# Reading a minibinder interface on a pirin domain

The binder covers a patch of mixed chemistry on the pirin N-terminal domain-containing protein from Thalassolituus. Strands present a phenylalanine between two glycines, a short helix adds another aromatic ring, and histidines and charged side chains lie around them. Every verdict on binding here comes from calculation, with structures and outcomes alike computed rather than measured.

Target sequence: MALELLAEEQVEISGFGGIRERVLVMDPRQFGHHVREECWPGFGACTYLANAWFLPGGSTGLHSHEQIDIVSVMTRGELHHQGSIGDGEVLQAGQVQLQRSGIKGFRHNEQNPGADYPAMVQIWLLPQSHEGEACYQVIELNPSDLTCVYGGELFAASTRVDVLQLAAGDEWTLDDDALGYVFRGTAISADGQRLQRGDLFRLSGQSLSLMAESGFALVMIREA

Starting minibinder, 63 residues: METNEEREERLAKEFFEKYGVDAEDVQRNSAIDFLFYQAIFKFVQNGDTDTEKLFEKLLKIVQ

Predicted starting complex, target first:
């Protein structure tokens, strides 16, 4: 049976201000009847997933979030964070920014002061608890292994987000139900199907065995 | 000459003033904020001029 796959080229480039994006996941729990036909629904607590990039000099603008946890996987370049929590941080490719709204929420602005096009994969998660303080963390990715970036001991939740990075020739097997997005390189499955940068995929009741054909990276979302 | 970003901001401001909508209420809900500014972005990007129709759509989003 072929892997279920949505290539990001199948969705429109959209954006706002100095941001451009391809939105792949929009869950009705958060967007109601405004979900787009081409987007997939979420998985676990995940309600939104987009590949986004910043224009030279672009920014999101200072804005607020309540009742949401946000995972941003830096995939290219660097961004400068301004916010009620974590103010002054510089985010670079190979890092993941985590923000939990807690009871009070948070304000933030992501800025690209440079001439390049920094990029990230941004994921929204419905908080498991509406109590406690807003939290901010930056996690360094393991360059050749799995890194848990949400749902472990830090940011405890039943929905887990991991980033996997593999070198060419490395093999890896996914046995859990999952939603995944490839942000670098190419891998081939045991069935001969190719996964490449820009592919959103989902697994239900089946296993996926991959061999990386190049340096390869994906983010995956699983539910306990 | 007005940039696309400046036009986006102007249209949002006009909407908030015309309908008495608090910008903070839009920002607090991440999905509403996203849909609201995406609608304005598409309007401006497409060179659309029917502001009344845009604002009818924005009202449906914020309600």
């Amino acid at each position: 049976m072929a892997l279920e796959l949505l290539a990001e080229e199948q969705v429109e480039i959209s954006g706002f201000g100095g941001i451009r994006e391809r939105v792949l996941v929009m869950d009705p729990r958060q967007f109601g009847h405004h979900v787009r036909e081409e987007c997939w629904p979420g998985f676990g607590a995940c309600t939104y997933l987009a590949n986004a990039w910043f224009l030279p000099g672009g920014s999101t603008g200072l804005h607020s979030h309540e009742q949401i946890d946000i995972v941003s996987v830096m995939t290219r370049g660097e961004l400068h964070h301004q916010g009620s929590i974590g103010d002054g941080e510089v985010l670079q490719a190979g890092q993941v920014q985590l923000q939990r709204s807690g009871i009070k929420g948070f304000r933030h602005n992501e800025q690209n002061p440079g001439a390049d096009y920094p990029a990230m994969v941004q994921i929204w998660l419905l908080p498991q608890s509406h109590e406690g303080e807003a939290c901010y963390q930056v996690i360094e990715l393991n360059p050749s292994d799995l890194t848990c970036v949400y749902g472990g001991e830090l940011f405890a939740a039943s929905t887990r987000v991991d980033v996997l990075q593999l070198a060419a020739g490395d093999e890896w097997t996914l046995d859990d139900d999952a939603l995944g997005y490839v942000f670098r390189g190419t891998a081939i499955s045991a069935d001969g199907q190719r996964l490449q940068r820009g592919d959103l995929f989902r697994l239900s009741g089946q296993s996926l065995s991959l061999m990386a054909e190049s340096g390869f990276a994906l983010v995956m979302i699983r539910e306990a | 000459m007005e940039t696309n970003e400046e036009r986006e901001e102007r249209l949002a401001k006009e909407f908030f003033e015309k309908y008495g909508v608090d910008a903070e209420d839009v920002q607090r809900n991440s999905a509403i904020d996203f849909l609201f500014y995406q609608a304005i972005f598409k309007f401006v990007q497409n060179g659309d001029t029917d502001t009344e129709k845009l604002f009818e759509k924005l009202l449906k989003i914020v309600q």

The binder's first helix reaches target Gly17, while its second meets target His63, Glu66 and Arg107. Its third helix runs across the site, from target Trp124 and Phe31 to target Ser14 and Phe16. Each mutant is made from the baseline, the best design so far, and compared with it.

## 1. K60E

What does reversing a charge in helix 4 with K60E do?

Result: The mutant ranks better and becomes the baseline. Binder Lys60 has no lasting contact, whereas Glu60 just grazes target His33 and His34. An acid may suit these histidines better, but so faint a contact hardly explains the gain.

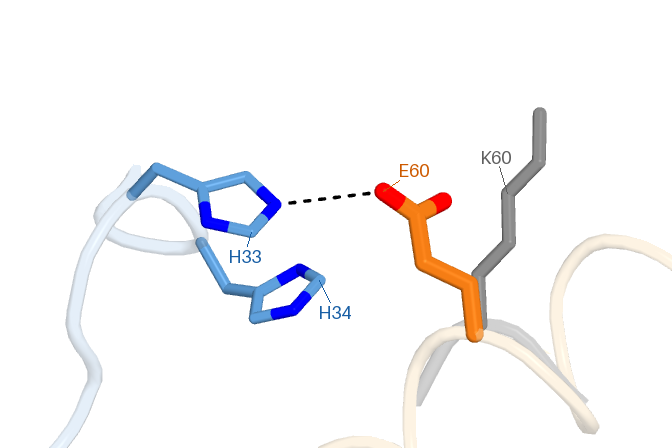
K60E, with the old side chain in gray, the new one in orange, and target His33 and His34 in blue. Throughout, dashed lines are the polar contacts of just the one model drawn; some don't hold up in repeat predictions, and the text doesn't count them.

## 2. L35N and Q38T

How does helix 3 respond to L35N and Q38T together?

Result: Predicted affinity falls sharply. Binder Leu35 rests against target Phe31 and His34, while polar Asn35 keeps only His34. Binder Gln38 hydrogen-bonds to target Ser14, Glu21, Arg36 and the Gly15 backbone, and the shorter Thr38 makes none of these bonds. Either swap, or both, could be responsible.

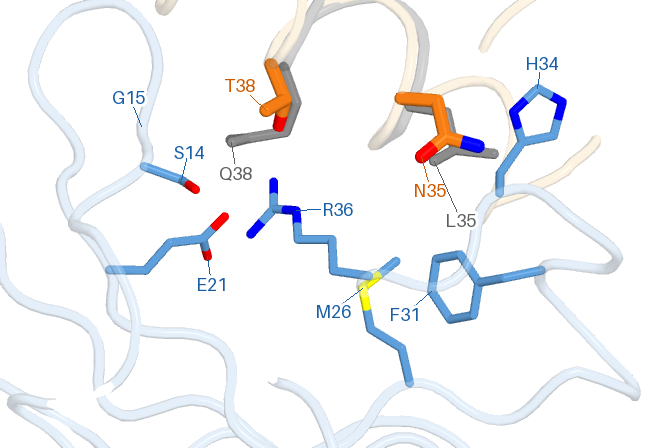
L35N and Q38T, with target Ser14, Gly15, Glu21, Phe31, His34 and Arg36.

## 3. A31M

What happens when A31M lengthens a side chain in helix 3?

Result: This is expected to be a much weaker binder. Both alanine and methionine lie against target Gln30 and Phe31, so the added bulk finds no new partner. Alanine probably fills the available space already, letting the helix sit close.

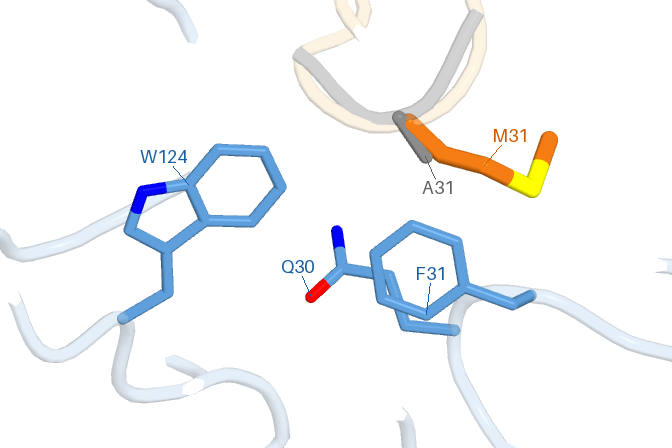
A31M beside target Gln30, Phe31 and Trp124.

## 4. E24Q

Does it matter if E24Q removes a charge from helix 2?

Result: The ranking is essentially unchanged, and the baseline keeps Glu24. Its salt bridge to target Arg107 disappears in the mutant, and Gln24 finds no stable partner. The bridge seems to contribute little, as is common when water competes for charged groups.

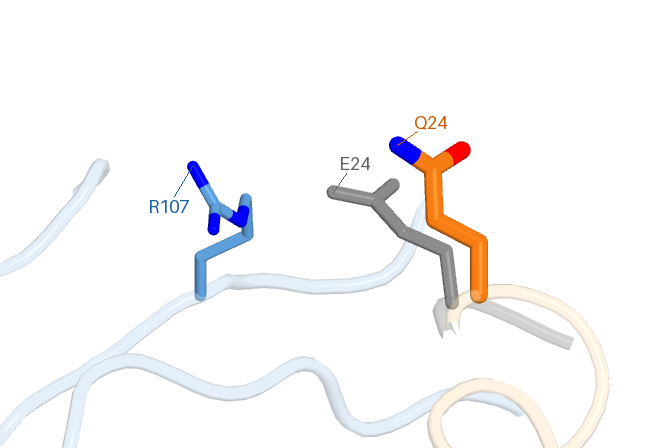
E24Q with target Arg107.

## 5. Q27K and R28K

What if Q27K and R28K put two lysines side by side in helix 2?

Result: The pair brings a large predicted loss. Binder Gln27 leans on target His63, and binder Arg28 holds target Glu66 through packing, a salt bridge and a hydrogen bond between backbones. The lysines only brush this stretch. Keeping a positive charge at 28 does not preserve the grip here, though the two swaps cannot be judged separately.

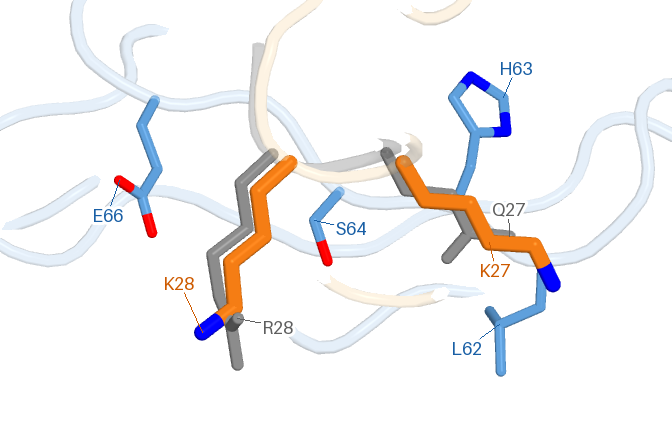
Q27K and R28K near target Leu62, His63, Ser64 and Glu66.

## 6. E9W and S30P

How do E9W in helix 1 and S30P in helix 3 fare together?

Result: They are predicted to strengthen binding, and both enter the baseline. Binder Trp9 packs against target Phe16, which Glu9 scarcely reaches. Binder Pro30 gives up serine's hydrogen bond to target His65 but nestles against His65, Ile68 and Trp124. Elsewhere, binder Ile40 now meets target Phe16. Added nonpolar contact is a plausible cause, but neither swap can take the credit alone.

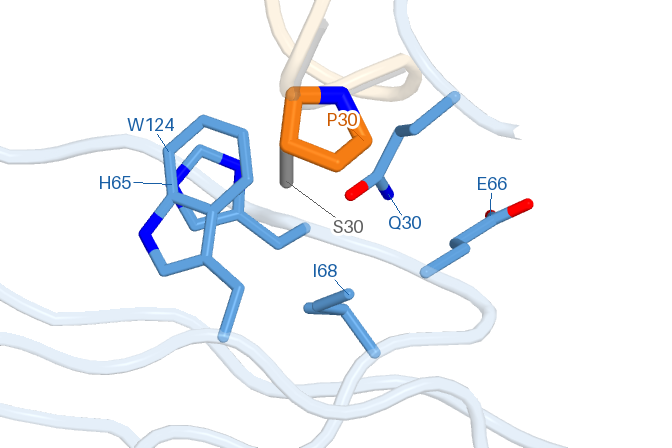
S30P among target Gln30, His65, Glu66, Ile68 and Trp124.

## 7. E5Y

Where does E5Y, an aromatic swap early in helix 1, leave the design?

Result: It ranks far worse. Binder Glu5 lies on target Gly17, and Tyr5 extends that contact to Gly18. However, binder Gln38 loses its packing with target Ser14 and its hydrogen bond to the Gly15 backbone. The ring may nudge the binder away from these contacts.

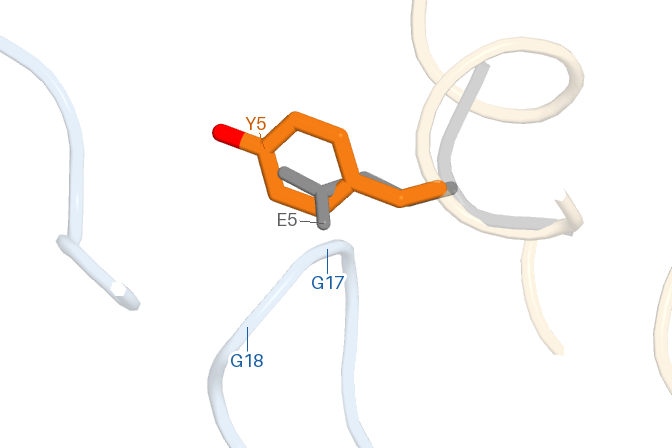
E5Y next to target Gly17 and Gly18.

## 8. P30T

What follows when P30T returns a hydroxyl to the start of helix 3?

Result: Predicted affinity holds about level, and Pro30 stays. Binder Thr30 hydrogen-bonds to target His65 and still touches Trp124, but lacks proline's contact with target Ile68. The polar gain and the packing loss may roughly cancel.

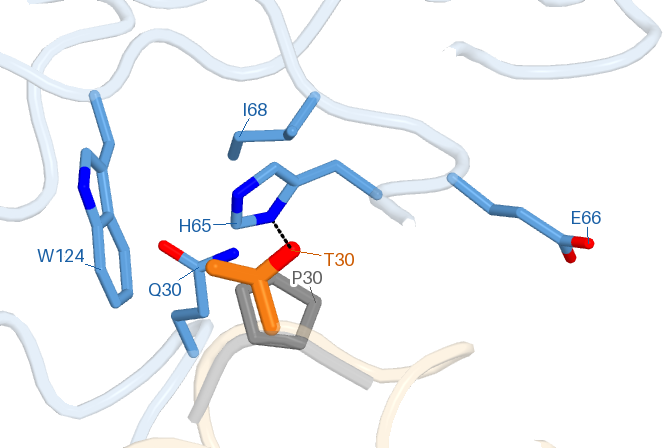
P30T with target His65, Ile68 and Trp124.

## 9. E8Y

How does trading an acid for a ring with E8Y affect helix 1?

Result: The swap is predicted to weaken binding greatly. Binder Glu8 touches target Phe16 and hydrogen-bonds to the Gly17 backbone. Tyr8 touches both but forms no such bond, and binder Trp9 and Tyr37 lose contact with target Phe16. The ring appears both to remove an anchor and to disturb its neighbors.

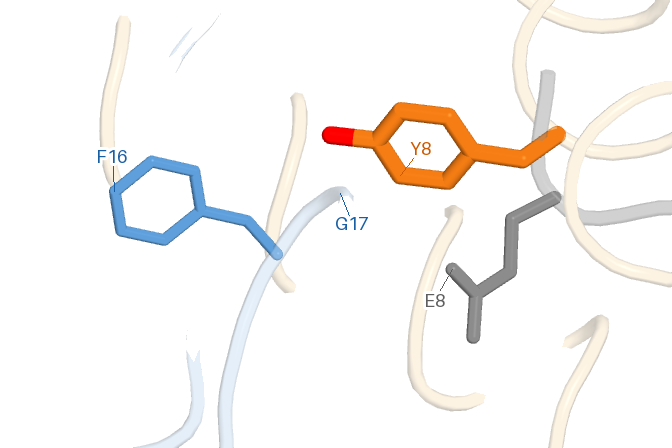
E8Y beside target Phe16 and Gly17.

## 10. Q27F

What comes of placing a phenylalanine in helix 2 with Q27F?

Result: The mutant ranks far worse. In the baseline, binder Gln27 sits against target His63 and makes a backbone hydrogen bond to His65. The mutant cannot be placed reliably on the target, so there are no new contacts to explain the loss.

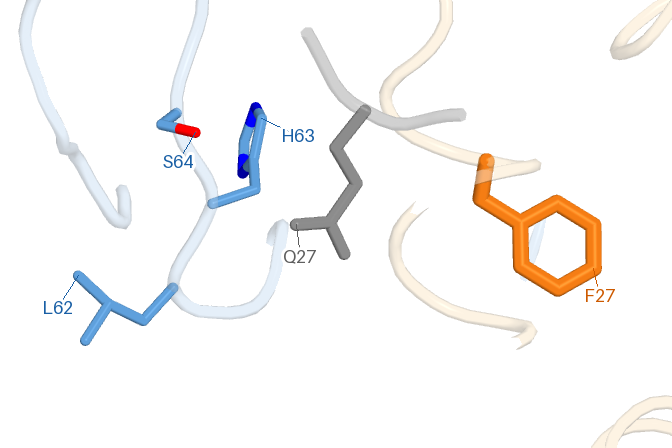
Q27F laid onto the baseline's pose, with target Leu62, His63 and Ser64.

## 11. A31Y and F41E

What if helix 3 gains one ring and sheds another through A31Y and F41E?

Result: A much weaker binder is expected, and its position on the target is uncertain. Tyrosine may crowd target Gln30 and Phe31, where binder Ala31 fits. Glutamate removes the binder ring that covers target Ser14, Gly15, Phe16 and Arg20. The A31M result makes crowding plausible, but the effect of F41E alone is unknown.

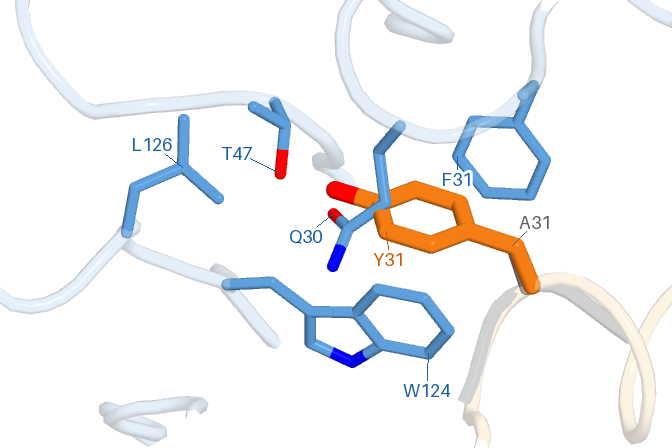
A31Y overlaid on the baseline's pose, with target Gln30, Phe31, Thr47, Trp124 and Leu126.

## 12. I40L

Does moving a methyl branch in helix 3 with I40L make a difference?

Result: Predicted affinity falls. Binder Ile40 touches target Phe16, whereas Leu40 holds no consistent contact. Since the two are equal in size and similarly nonpolar, shape is the likely reason.

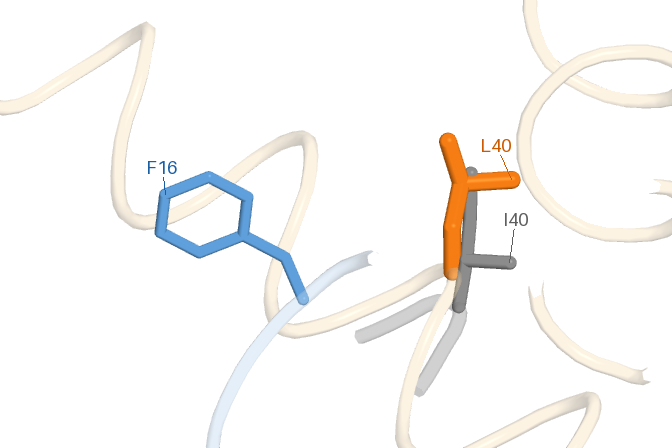
I40L with target Phe16.

## 13. Q38D

How does Q38D, a shorter and acidic side chain in helix 3, compare?

Result: It gives a predicted gain and joins the baseline. Like Gln38, binder Asp38 packs against target Ser14 and hydrogen-bonds to the Gly15 backbone. It also hydrogen-bonds to Ser14 and forms a salt bridge with target Arg36, so matching that charge probably helps. Nearby, binder Phe34 trades target Phe31 and Tyr48 for Ser14 and Glu21, and binder Lys42 reaches target Glu12.

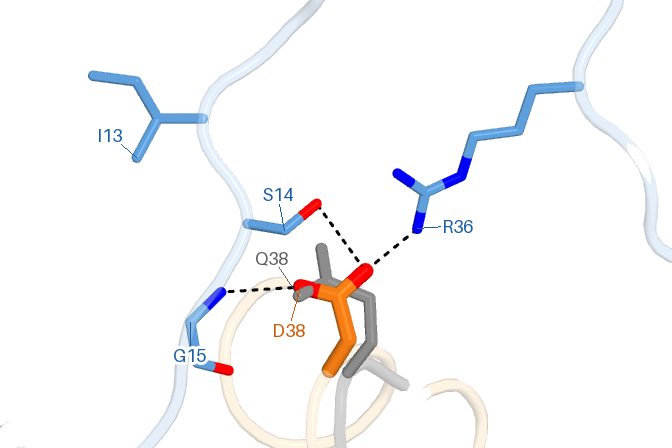
Q38D among target Ile13, Ser14, Gly15 and Arg36.

## 14. E8I

What does a branched, nonpolar side chain do in helix 1, as in E8I?

Result: Predicted affinity drops steeply. The side chain of binder Ile8 cannot replace glutamate's hydrogen bond to the target's Gly17 backbone, and it only skims Phe16. Binder Ile40 also parts from that ring. As with tyrosine, the missing hydrogen bond is a likely cause.

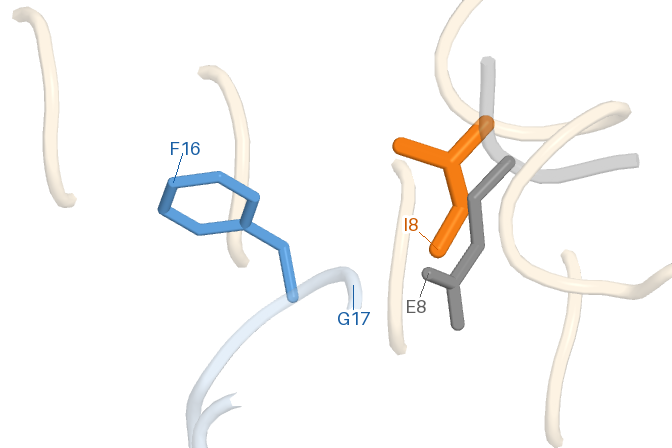
E8I near target Phe16 and Gly17.

## 15. F34R

And if F34R exchanges a ring in helix 3 for a positive charge?

Result: The predicted loss is large. Binder Phe34 fits among target Ser14, Glu21, Val23, Met26 and Arg36. Arg34 gains a salt bridge to target Glu21 and a hydrogen bond to Tyr48, but leaves Val23 and Met26. Binder Lys42 also loses contacts with target Glu12 and Ser14. The new polar bonds apparently cannot repay the lost nonpolar packing.

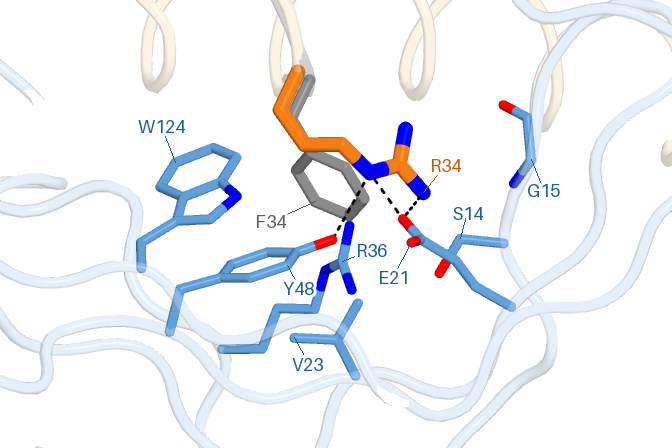
F34R with target Ser14, Glu21, Val23, Arg36, Tyr48 and Trp124.

## 16. E8K

Which way does the charge reversal E8K in helix 1 move the design?

Result: It ranks far worse. Binder Lys8 still lies against target Phe16, but loses the Gly17 backbone bond and brings a positive charge close to target Arg20. Repulsion may add to the cost, though the missing bond is what all three replacements of Glu8 share.

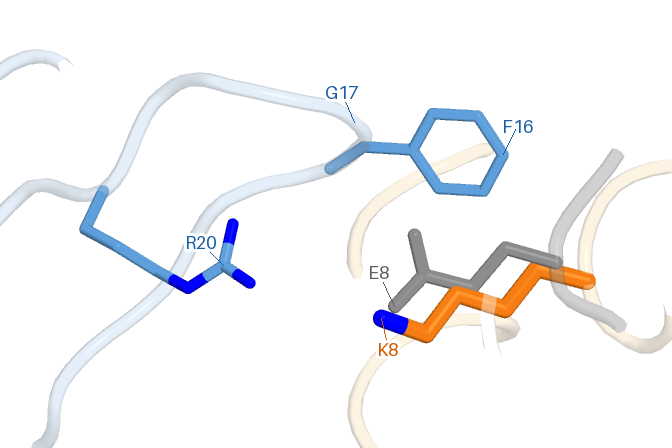
E8K beside target Phe16, Gly17 and Arg20.

## 17. P30V

What changes when P30V puts valine at the start of helix 3?

Result: The mutant ranks about the same, so the baseline retains Pro30. In this comparison proline touches target Ile68 and Trp124, and valine keeps both while adding His65. Together with threonine, this suggests that a compact side chain suffices and proline's ring is dispensable.

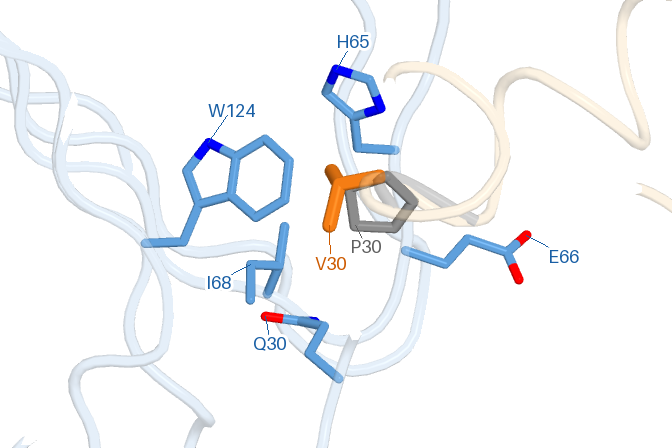
P30V among target His65, Ile68 and Trp124.

## What this target wants from a binder

The best design is the mutant from trial 13, which carries E9W, S30P, Q38D and K60E. It ranks far better than the start, and its interface is predicted with confidence.

Final sequence: METNEEREWRLAKEFFEKYGVDAEDVQRNPAIDFLFYDAIFKFVQNGDTDTEKLFEKLLEIVQ

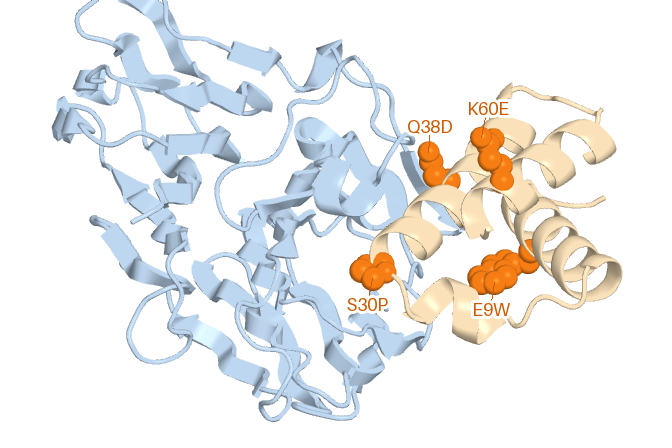
The final complex, with the target in pale blue, the binder in pale orange and side chains that differ from the start as orange spheres.

The predictions favor two acidic anchors on the binder: Glu8 for the backbone of target Gly17, and Asp38 for target Ser14, Gly15 and Arg36. Glycines leave their backbone accessible, which probably suits such hydrogen bonds. Between those glycines, target Phe16 is surrounded by aromatic and nonpolar side chains, here binder Trp9, Tyr37, Ile40 and Phe41, with isoleucine preferred over leucine at 40.

Along binder helix 3, the models favor a compact residue at 30, a small one at 31 and a nonpolar ring at 34. Binder Gln27 is worth keeping, as are Arg28 and Leu35, although the evidence for these last two comes from paired swaps. At the binder's edges, glutamate is preferred to lysine at 60, while the salt bridge from 24 appears optional.

The swaps to avoid, by these predictions, are those that add bulk at binder positions 5, 27 or 31, put a positive charge at 34, or give up the hydrogen bond from Glu8 to the target's backbone.